# A helical minibinder against a bacterial DUF2249 domain

The binder covered a surface built around a proline-rich loop, the helix that follows it, and the start of another helix nearby. Much of this patch was nonpolar, with charged side chains at its rim. The target was a DUF2249 domain-containing protein from bacteria, and the starting design was a 76-residue minibinder.

Target sequence: MSEIKKEPIEVPGATVPFFTYKIGETQYYEFDTSKCGPPEPMVNAMAGLKLIDGPDKKLVMINHKKPMGLLAKIEENYQIEEEALPDGRVKLVFGYKPGASEQAKLDDSHCEG

Starting design: SRLERLLAEADYFVRGTRAFFERKVRKGVSGRALVRLFEPILEAAAGDFPLPRARAYFTRRFRELLRELREEAARQ

Predicted complex (target, then binder):
């Protein structure tokens, strides 16, 4: 069986349970809004995305449908993996996007006087 | 028609958001905090309405909702 133990975590603004677990050096945060109506999928996704403050963290969203507007809004700033689940739900994994804006932010932080 | 279905979907989203606000306020959650939570949702949710007229309708309805909820929160 899975050796991964999912621990509950309190997430500000969340309306469904969130769970956290680590695989390798990556910390995952997971929630499931597949039984929720609007606006809860968006509420919880926005809350979860605030946790993803570096390349070592990822958000896992399980939902009843693909949230096209959310994905279009954030795809410039996040890596997004998408998987159709056997029961018809969708699983989305959001990671920090290694890119120019993140690189410029890090360069500003490490600039020498 | 496709437009009519999207307009109905927009109404459903707006009604769901109002119902969520009312449920949370009844349980003691700050109305001001809820409005702050909803503000970034407008732009993201609008992307679920690919027809420009449906998107404009949703945006207008959601902005109207936010205005009404801000007024309700200010009276609390």

Every structure and outcome described here was predicted by computation, and none was measured.

At the start, the binder's helix 1 laid Y12, F13, T17 and F20 over the target's P38 and P39, while binder E9 paired with target K65. Binder helix 2 brought L37, I41 and A44 against the target's M42 and V43, paired E43 with target K73, and hydrogen-bonded through D48 to the backbone of target M68 and G69. Each step was compared with the current lead, initially the starting design.

## The contact helices and their outskirts

The first mutant was F20W+F38Y; predicted target binding was greatly diminished. Binder F20 had rested on the target's T15, P39 and E40, while binder F38 only grazed P39. The mutant had no reliable bound pose. Both substitutions added bulk and a polar group, so crowding was plausible, but neither could be blamed individually.

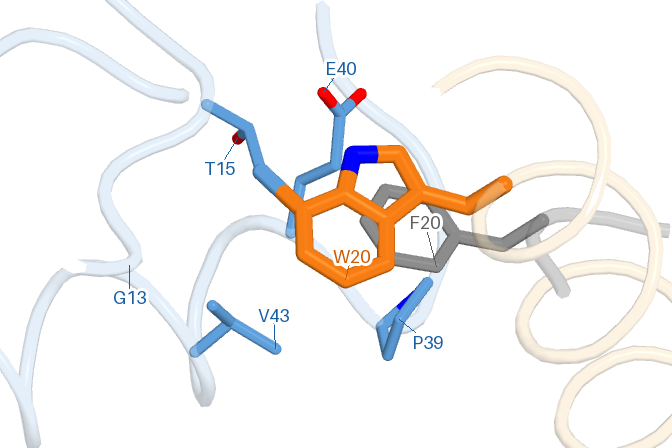
F20W near target T15, P39, E40 and V43, with the old side chain gray, the new one orange and target residues blue. Only one of the repeated predictions is pictured each time, with dashes for its possible hydrogen bonds; some don't hold up in repeat predictions, and the text doesn't count them.

Under R2E, the predicted interface became neither stronger nor weaker. This position at the start of binder helix 1 made no lasting target contact with either charge, and the lead stayed as it was.

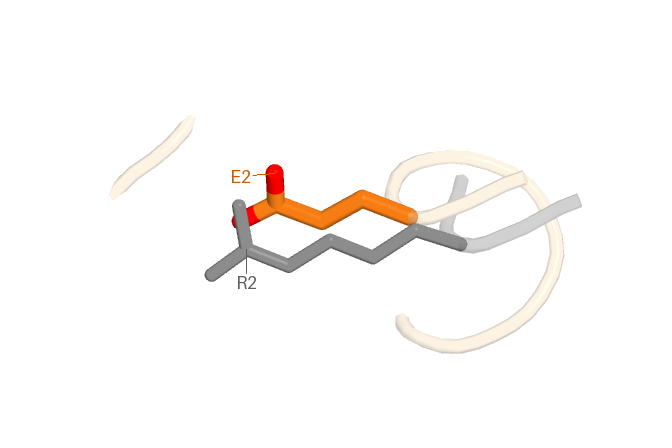
R2E, with no target residue near enough to draw.

The computed forecast for G16P+E43K was much weaker binding. Binder G16 had lain just within reach of target P38 and P39, and binder E43 had formed a salt bridge with target K73. No dependable pose remained. Proline can disrupt a helix, and lysine could repel K73, so either might have been responsible.

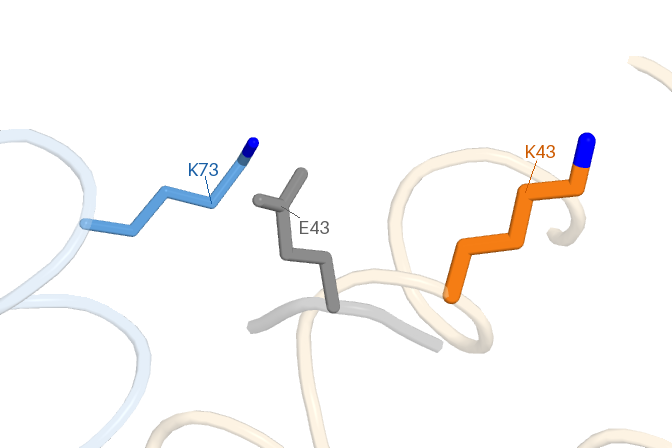
E43K beside target K73, with the variant laid onto the earlier pose.

Next came mutant E71P; predicted binding was enhanced, and it became the current lead. Neither residue at this helix 3 position held a contact with the target. Elsewhere, binder F20 gained target V43 and binder F38 settled on P39 and V43, while binder L37 left V43. The proline may have adjusted the fold, although the contacts did not show how.

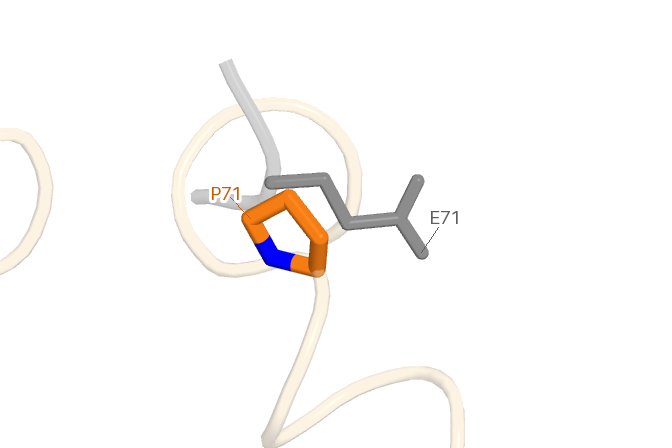
E71P, with no target residue close enough to show.

## The middle of the patch and its edges

Under P40Q, the modelled interface became far weaker. Binder P40, in helix 2, had only brushed target M46 and K73, and glutamine kept no stable contact. The pose shifted, taking binder F20 off target T15 and binder F38 off P39 and V43. The proline perhaps mattered by shaping its helix.

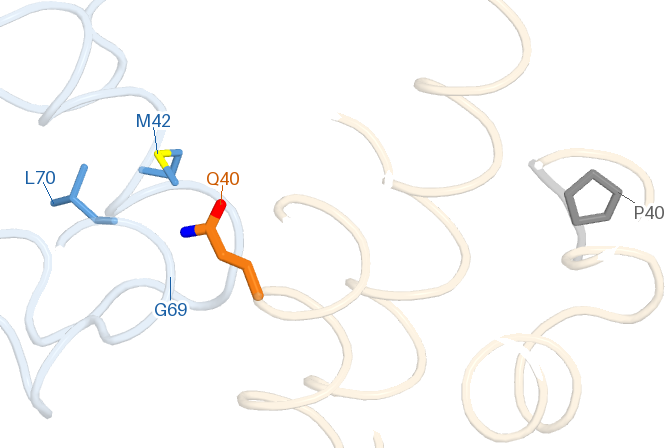
P40Q near target M42, G69 and L70, with the old binder laid onto the new pose.

T17L+I41G was expected to weaken binding severely. Binder T17 had sat on target P39, and binder I41 on M42, V43 and M46. The variant could not be placed with confidence. Glycine removed a central hydrophobic side chain while leucine added bulk over the loop, and their effects could not be separated.

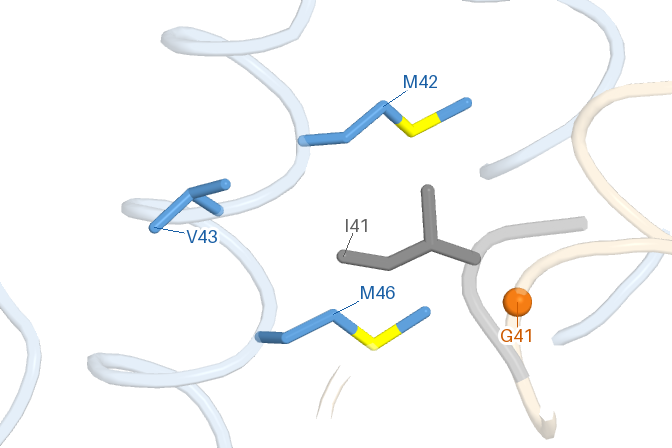
I41G facing target M42, V43 and M46, with the variant laid onto the earlier pose.

In mutant E9K, predicted binding was preserved, and the lead was unchanged. Binder E9 no longer held its salt bridge steadily in this lead. Lysine put a like charge near target K65, binder L37 regained V43, and binder F38 and A44 gave up contacts. The tolerance suggested that charge mattered little at this edge.

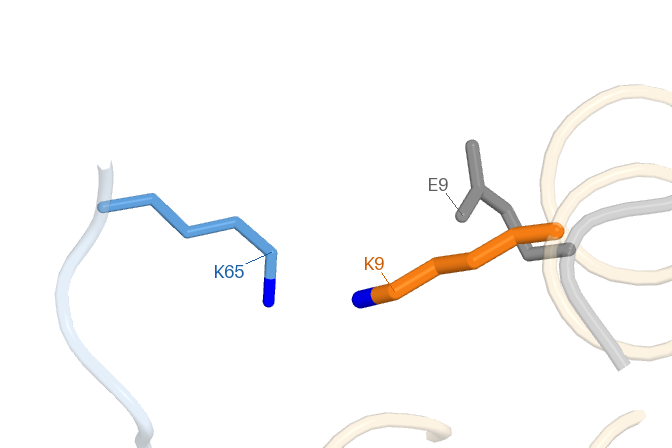
E9K next to target K65.

Under F13M+P40L, the predicted interface became much weaker. Binder F13 had covered target P38 and P39, and binder P40 had lightly met M46 and K73. No credible pose emerged. Aromatic rings pack well on prolines, so methionine may have been a poor substitute, but losing P40 had already proved costly on its own.

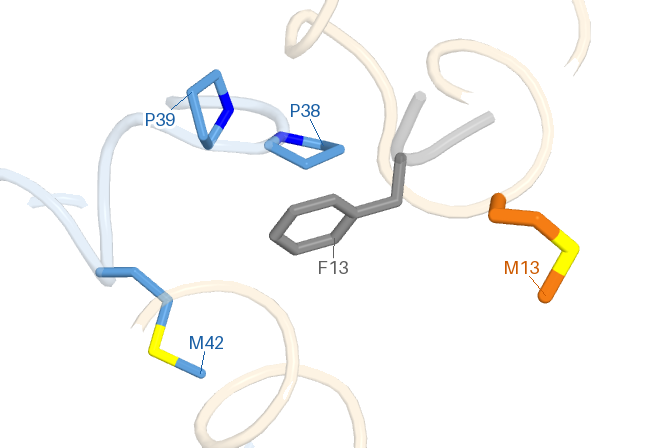
F13M by target P38, P39 and M42, with the variant laid onto the earlier pose.

The forecast for G16V was a large loss of binding. Glycine had let binder helix 1 pass close to target P38 and P39, whereas valine left no trustworthy pose. Its branched side chain probably did not fit the gap.

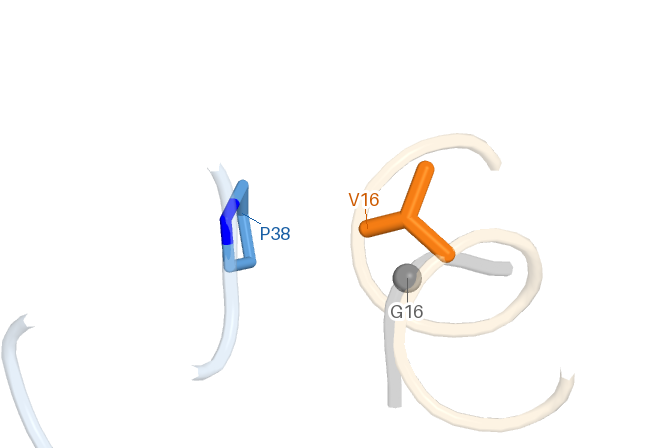
G16V beside target P38.

## The target helix from M68 to K73

The next mutant was D48L; predicted binding was sharply diminished. Binder D48 had hydrogen-bonded to the backbone of target M68 and G69. Leucine instead leaned on target M42 and G69, while binder F20 lost V43 and binder A44 lost M42 and K73. The first turn of a helix exposes backbone NH groups, which a carboxylate can satisfy and leucine cannot. That probably explained why new nonpolar contact did not compensate.

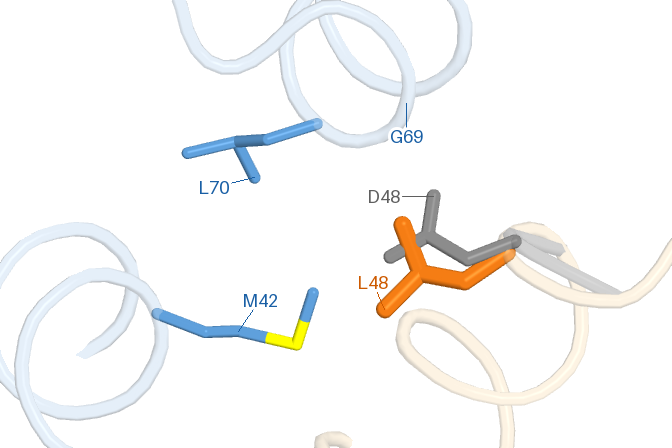
D48L near target M42, G69 and L70, with the old binder laid onto the new pose.

Under A44V, the modelled interface became weaker. Binder A44 had nestled against target M42, L70 and K73, and valine kept these and added G69. Touching more residues was thus no guarantee of a better fit. The larger side chain, also less suited to a helix, may have strained the packing.

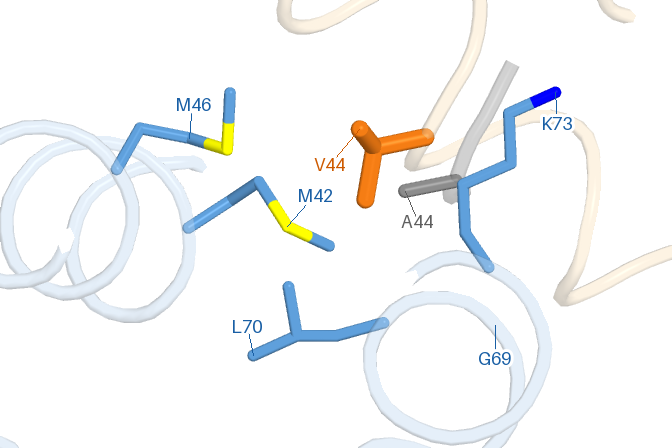
A44V among target M42, M46, G69, L70 and K73.

## Positions off the contact face

R2E+F21Y was predicted to strengthen binding, and both substitutions entered the current lead alongside E71P. Neither helix 1 position touched the target consistently, before or after. Binder L37 returned to target V43, while binder I41 left V43 and binder F38 left P39 and V43, which did not explain the gain. R2E alone had been neutral in the starting design, pointing toward F21Y, but F21Y was never tested separately.

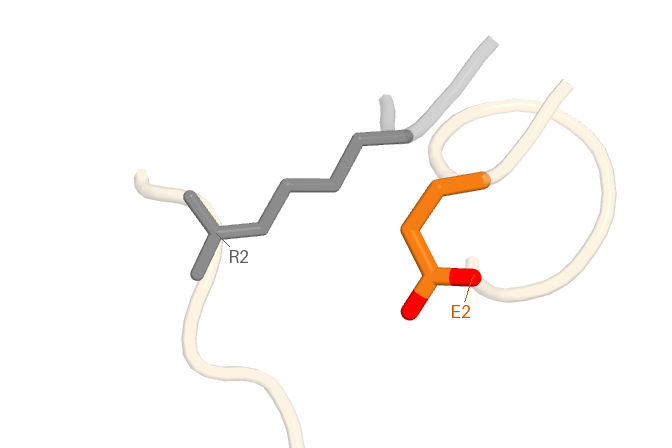
R2E, with no target residue within drawing range.

In mutant L42G, computed binding was enhanced, and this too was carried forward. Neither leucine nor glycine at this helix 2 position made a steady target contact. Its binder neighbor I41 regained target V43, while binder A44 lost target M42. Removing the side chain may have let the helix settle differently, but the cause remained unclear.

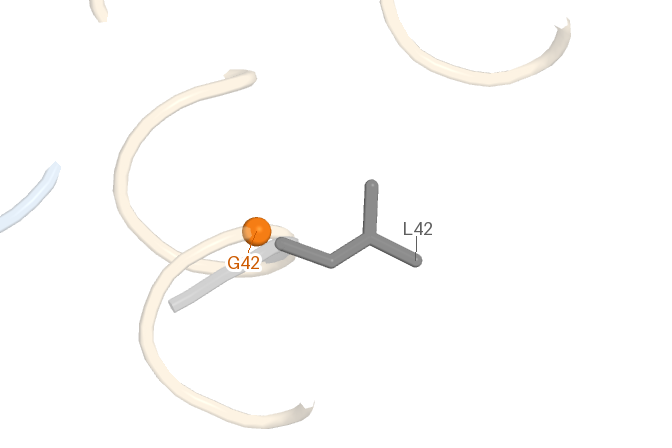
L42G, with no target residue nearby to draw.

## Helix 1 over the proline loop

Under Y12F, the predicted interface stayed about as strong, and the lead was retained. Both binder rings lay on target P38, so the hydroxyl appeared dispensable.

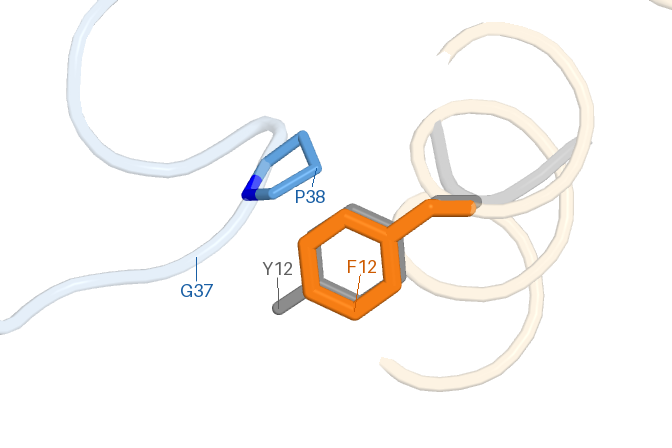
Y12F beside target G37 and P38.

G16S was expected to leave binding essentially unchanged, and was not kept. Where glycine had skimmed the loop, serine packed against target P38 and hydrogen-bonded to its backbone. Binder I41 gained target P39, while binder F20 lost V43. Set beside G16V, this suggested room for a small side chain only, with no net benefit from the new bond.

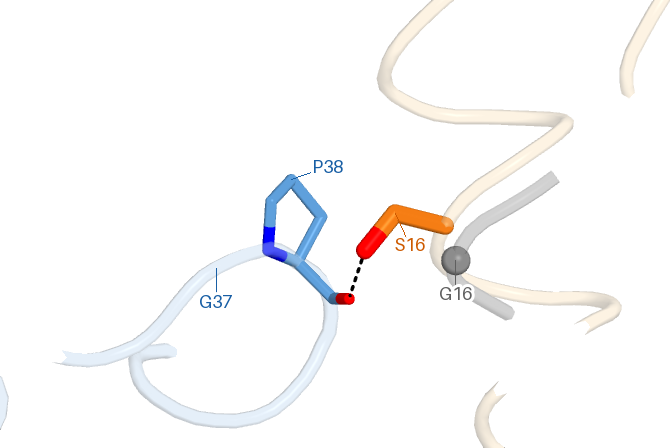
G16S next to target G37 and P38.

Then came mutant F20P; predicted binding was greatly diminished. Binder F20 had spanned target T15, P39, E40 and V43, and with proline no convincing pose was found. The substitution removed that broad contact and probably distorted helix 1 as well.

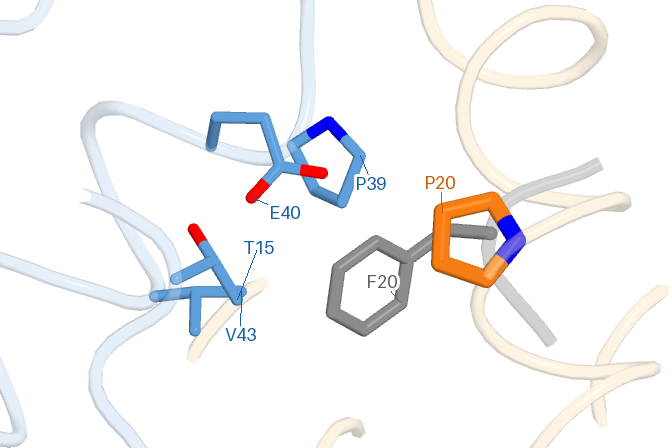
F20P facing target T15, P39, E40 and V43.

Under F20L, the modelled interface became far weaker. Leucine kept target T15 and P39 but no longer reached E40 or V43, and binder A44 regained target M42. Since leucine suits helices, this loss pointed to the reach and flat shape of the phenyl ring. Hydrophobicity alone seemed insufficient.

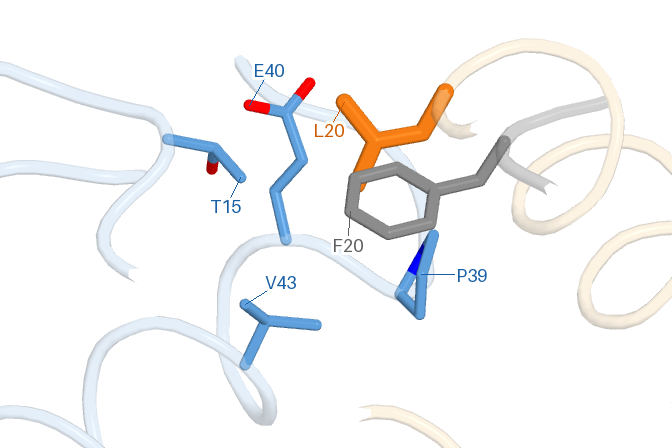
F20L near target T15, P39, E40 and V43.

The forecast for Y12K was little change in binding, and the lead stood. Binder K12 packed on target P38 as tyrosine had, presumably through its aliphatic stem, so an aromatic ring seemed unnecessary here.

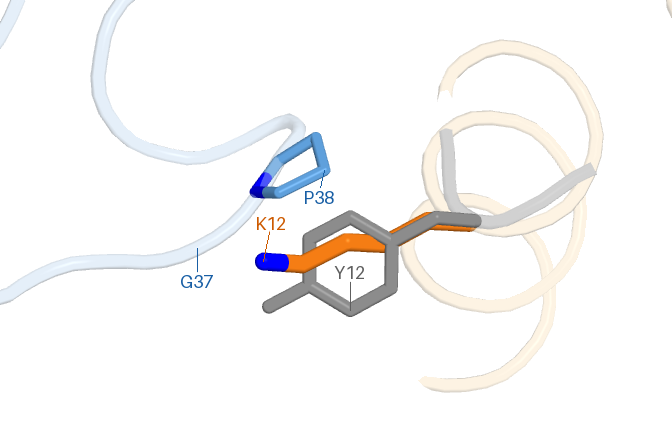
Y12K beside target G37 and P38.

## The whole interface

The best design carried R2E+F21Y+L42G+E71P. It was predicted to bind far better than the start, with a confidently modelled interface, although none of the substituted residues steadily touched the target.

Final design: SELERLLAEADYFVRGTRAFYERKVRKGVSGRALVRLFEPIGEAAAGDFPLPRARAYFTRRFRELLRELRPEAARQ

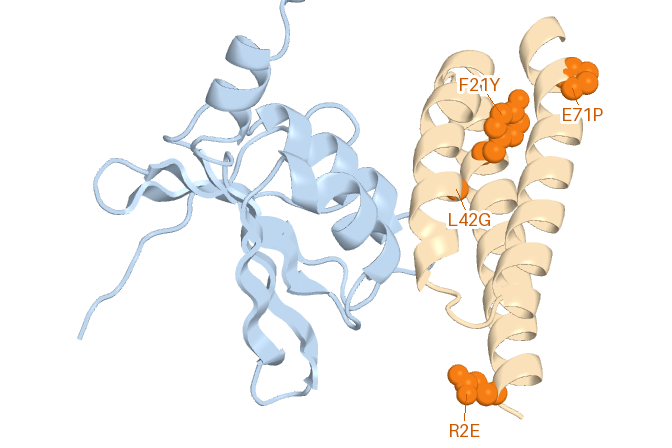
The final complex, with the target pale blue, the binder pale orange and the side chains that differ from the start as orange spheres.

The predictions favored a nonpolar cover for the target's proline loop and adjoining helix. Binder position 20 was best served by phenylalanine, spanning target T15, P39, E40 and V43. Binder F13 and T17 covered the prolines, and binder L37 and I41 met target V43, with I41 also on M42. These four were either unchanged or changed only in pairs, so their individual needs stayed uncertain.

On helix 2, the predictions favored proline at binder position 40, alanine over valine at 44, and aspartate at 48 for the backbone of target M68 and G69. Binder position 16 took glycine or serine. The rim appeared more forgiving: binder position 12 accepted tyrosine, phenylalanine or lysine, and position 9 either charge. Salt bridges from binder E9, R23 and E43 to target K65, E40 and K73 appeared in the final model, though none was shown to be essential.

The changes to avoid, by these predictions, were branched bulk at binder positions 16 and 44, replacing P40, shrinking F20, and trading the hydrogen bonding of D48 for nonpolar contact.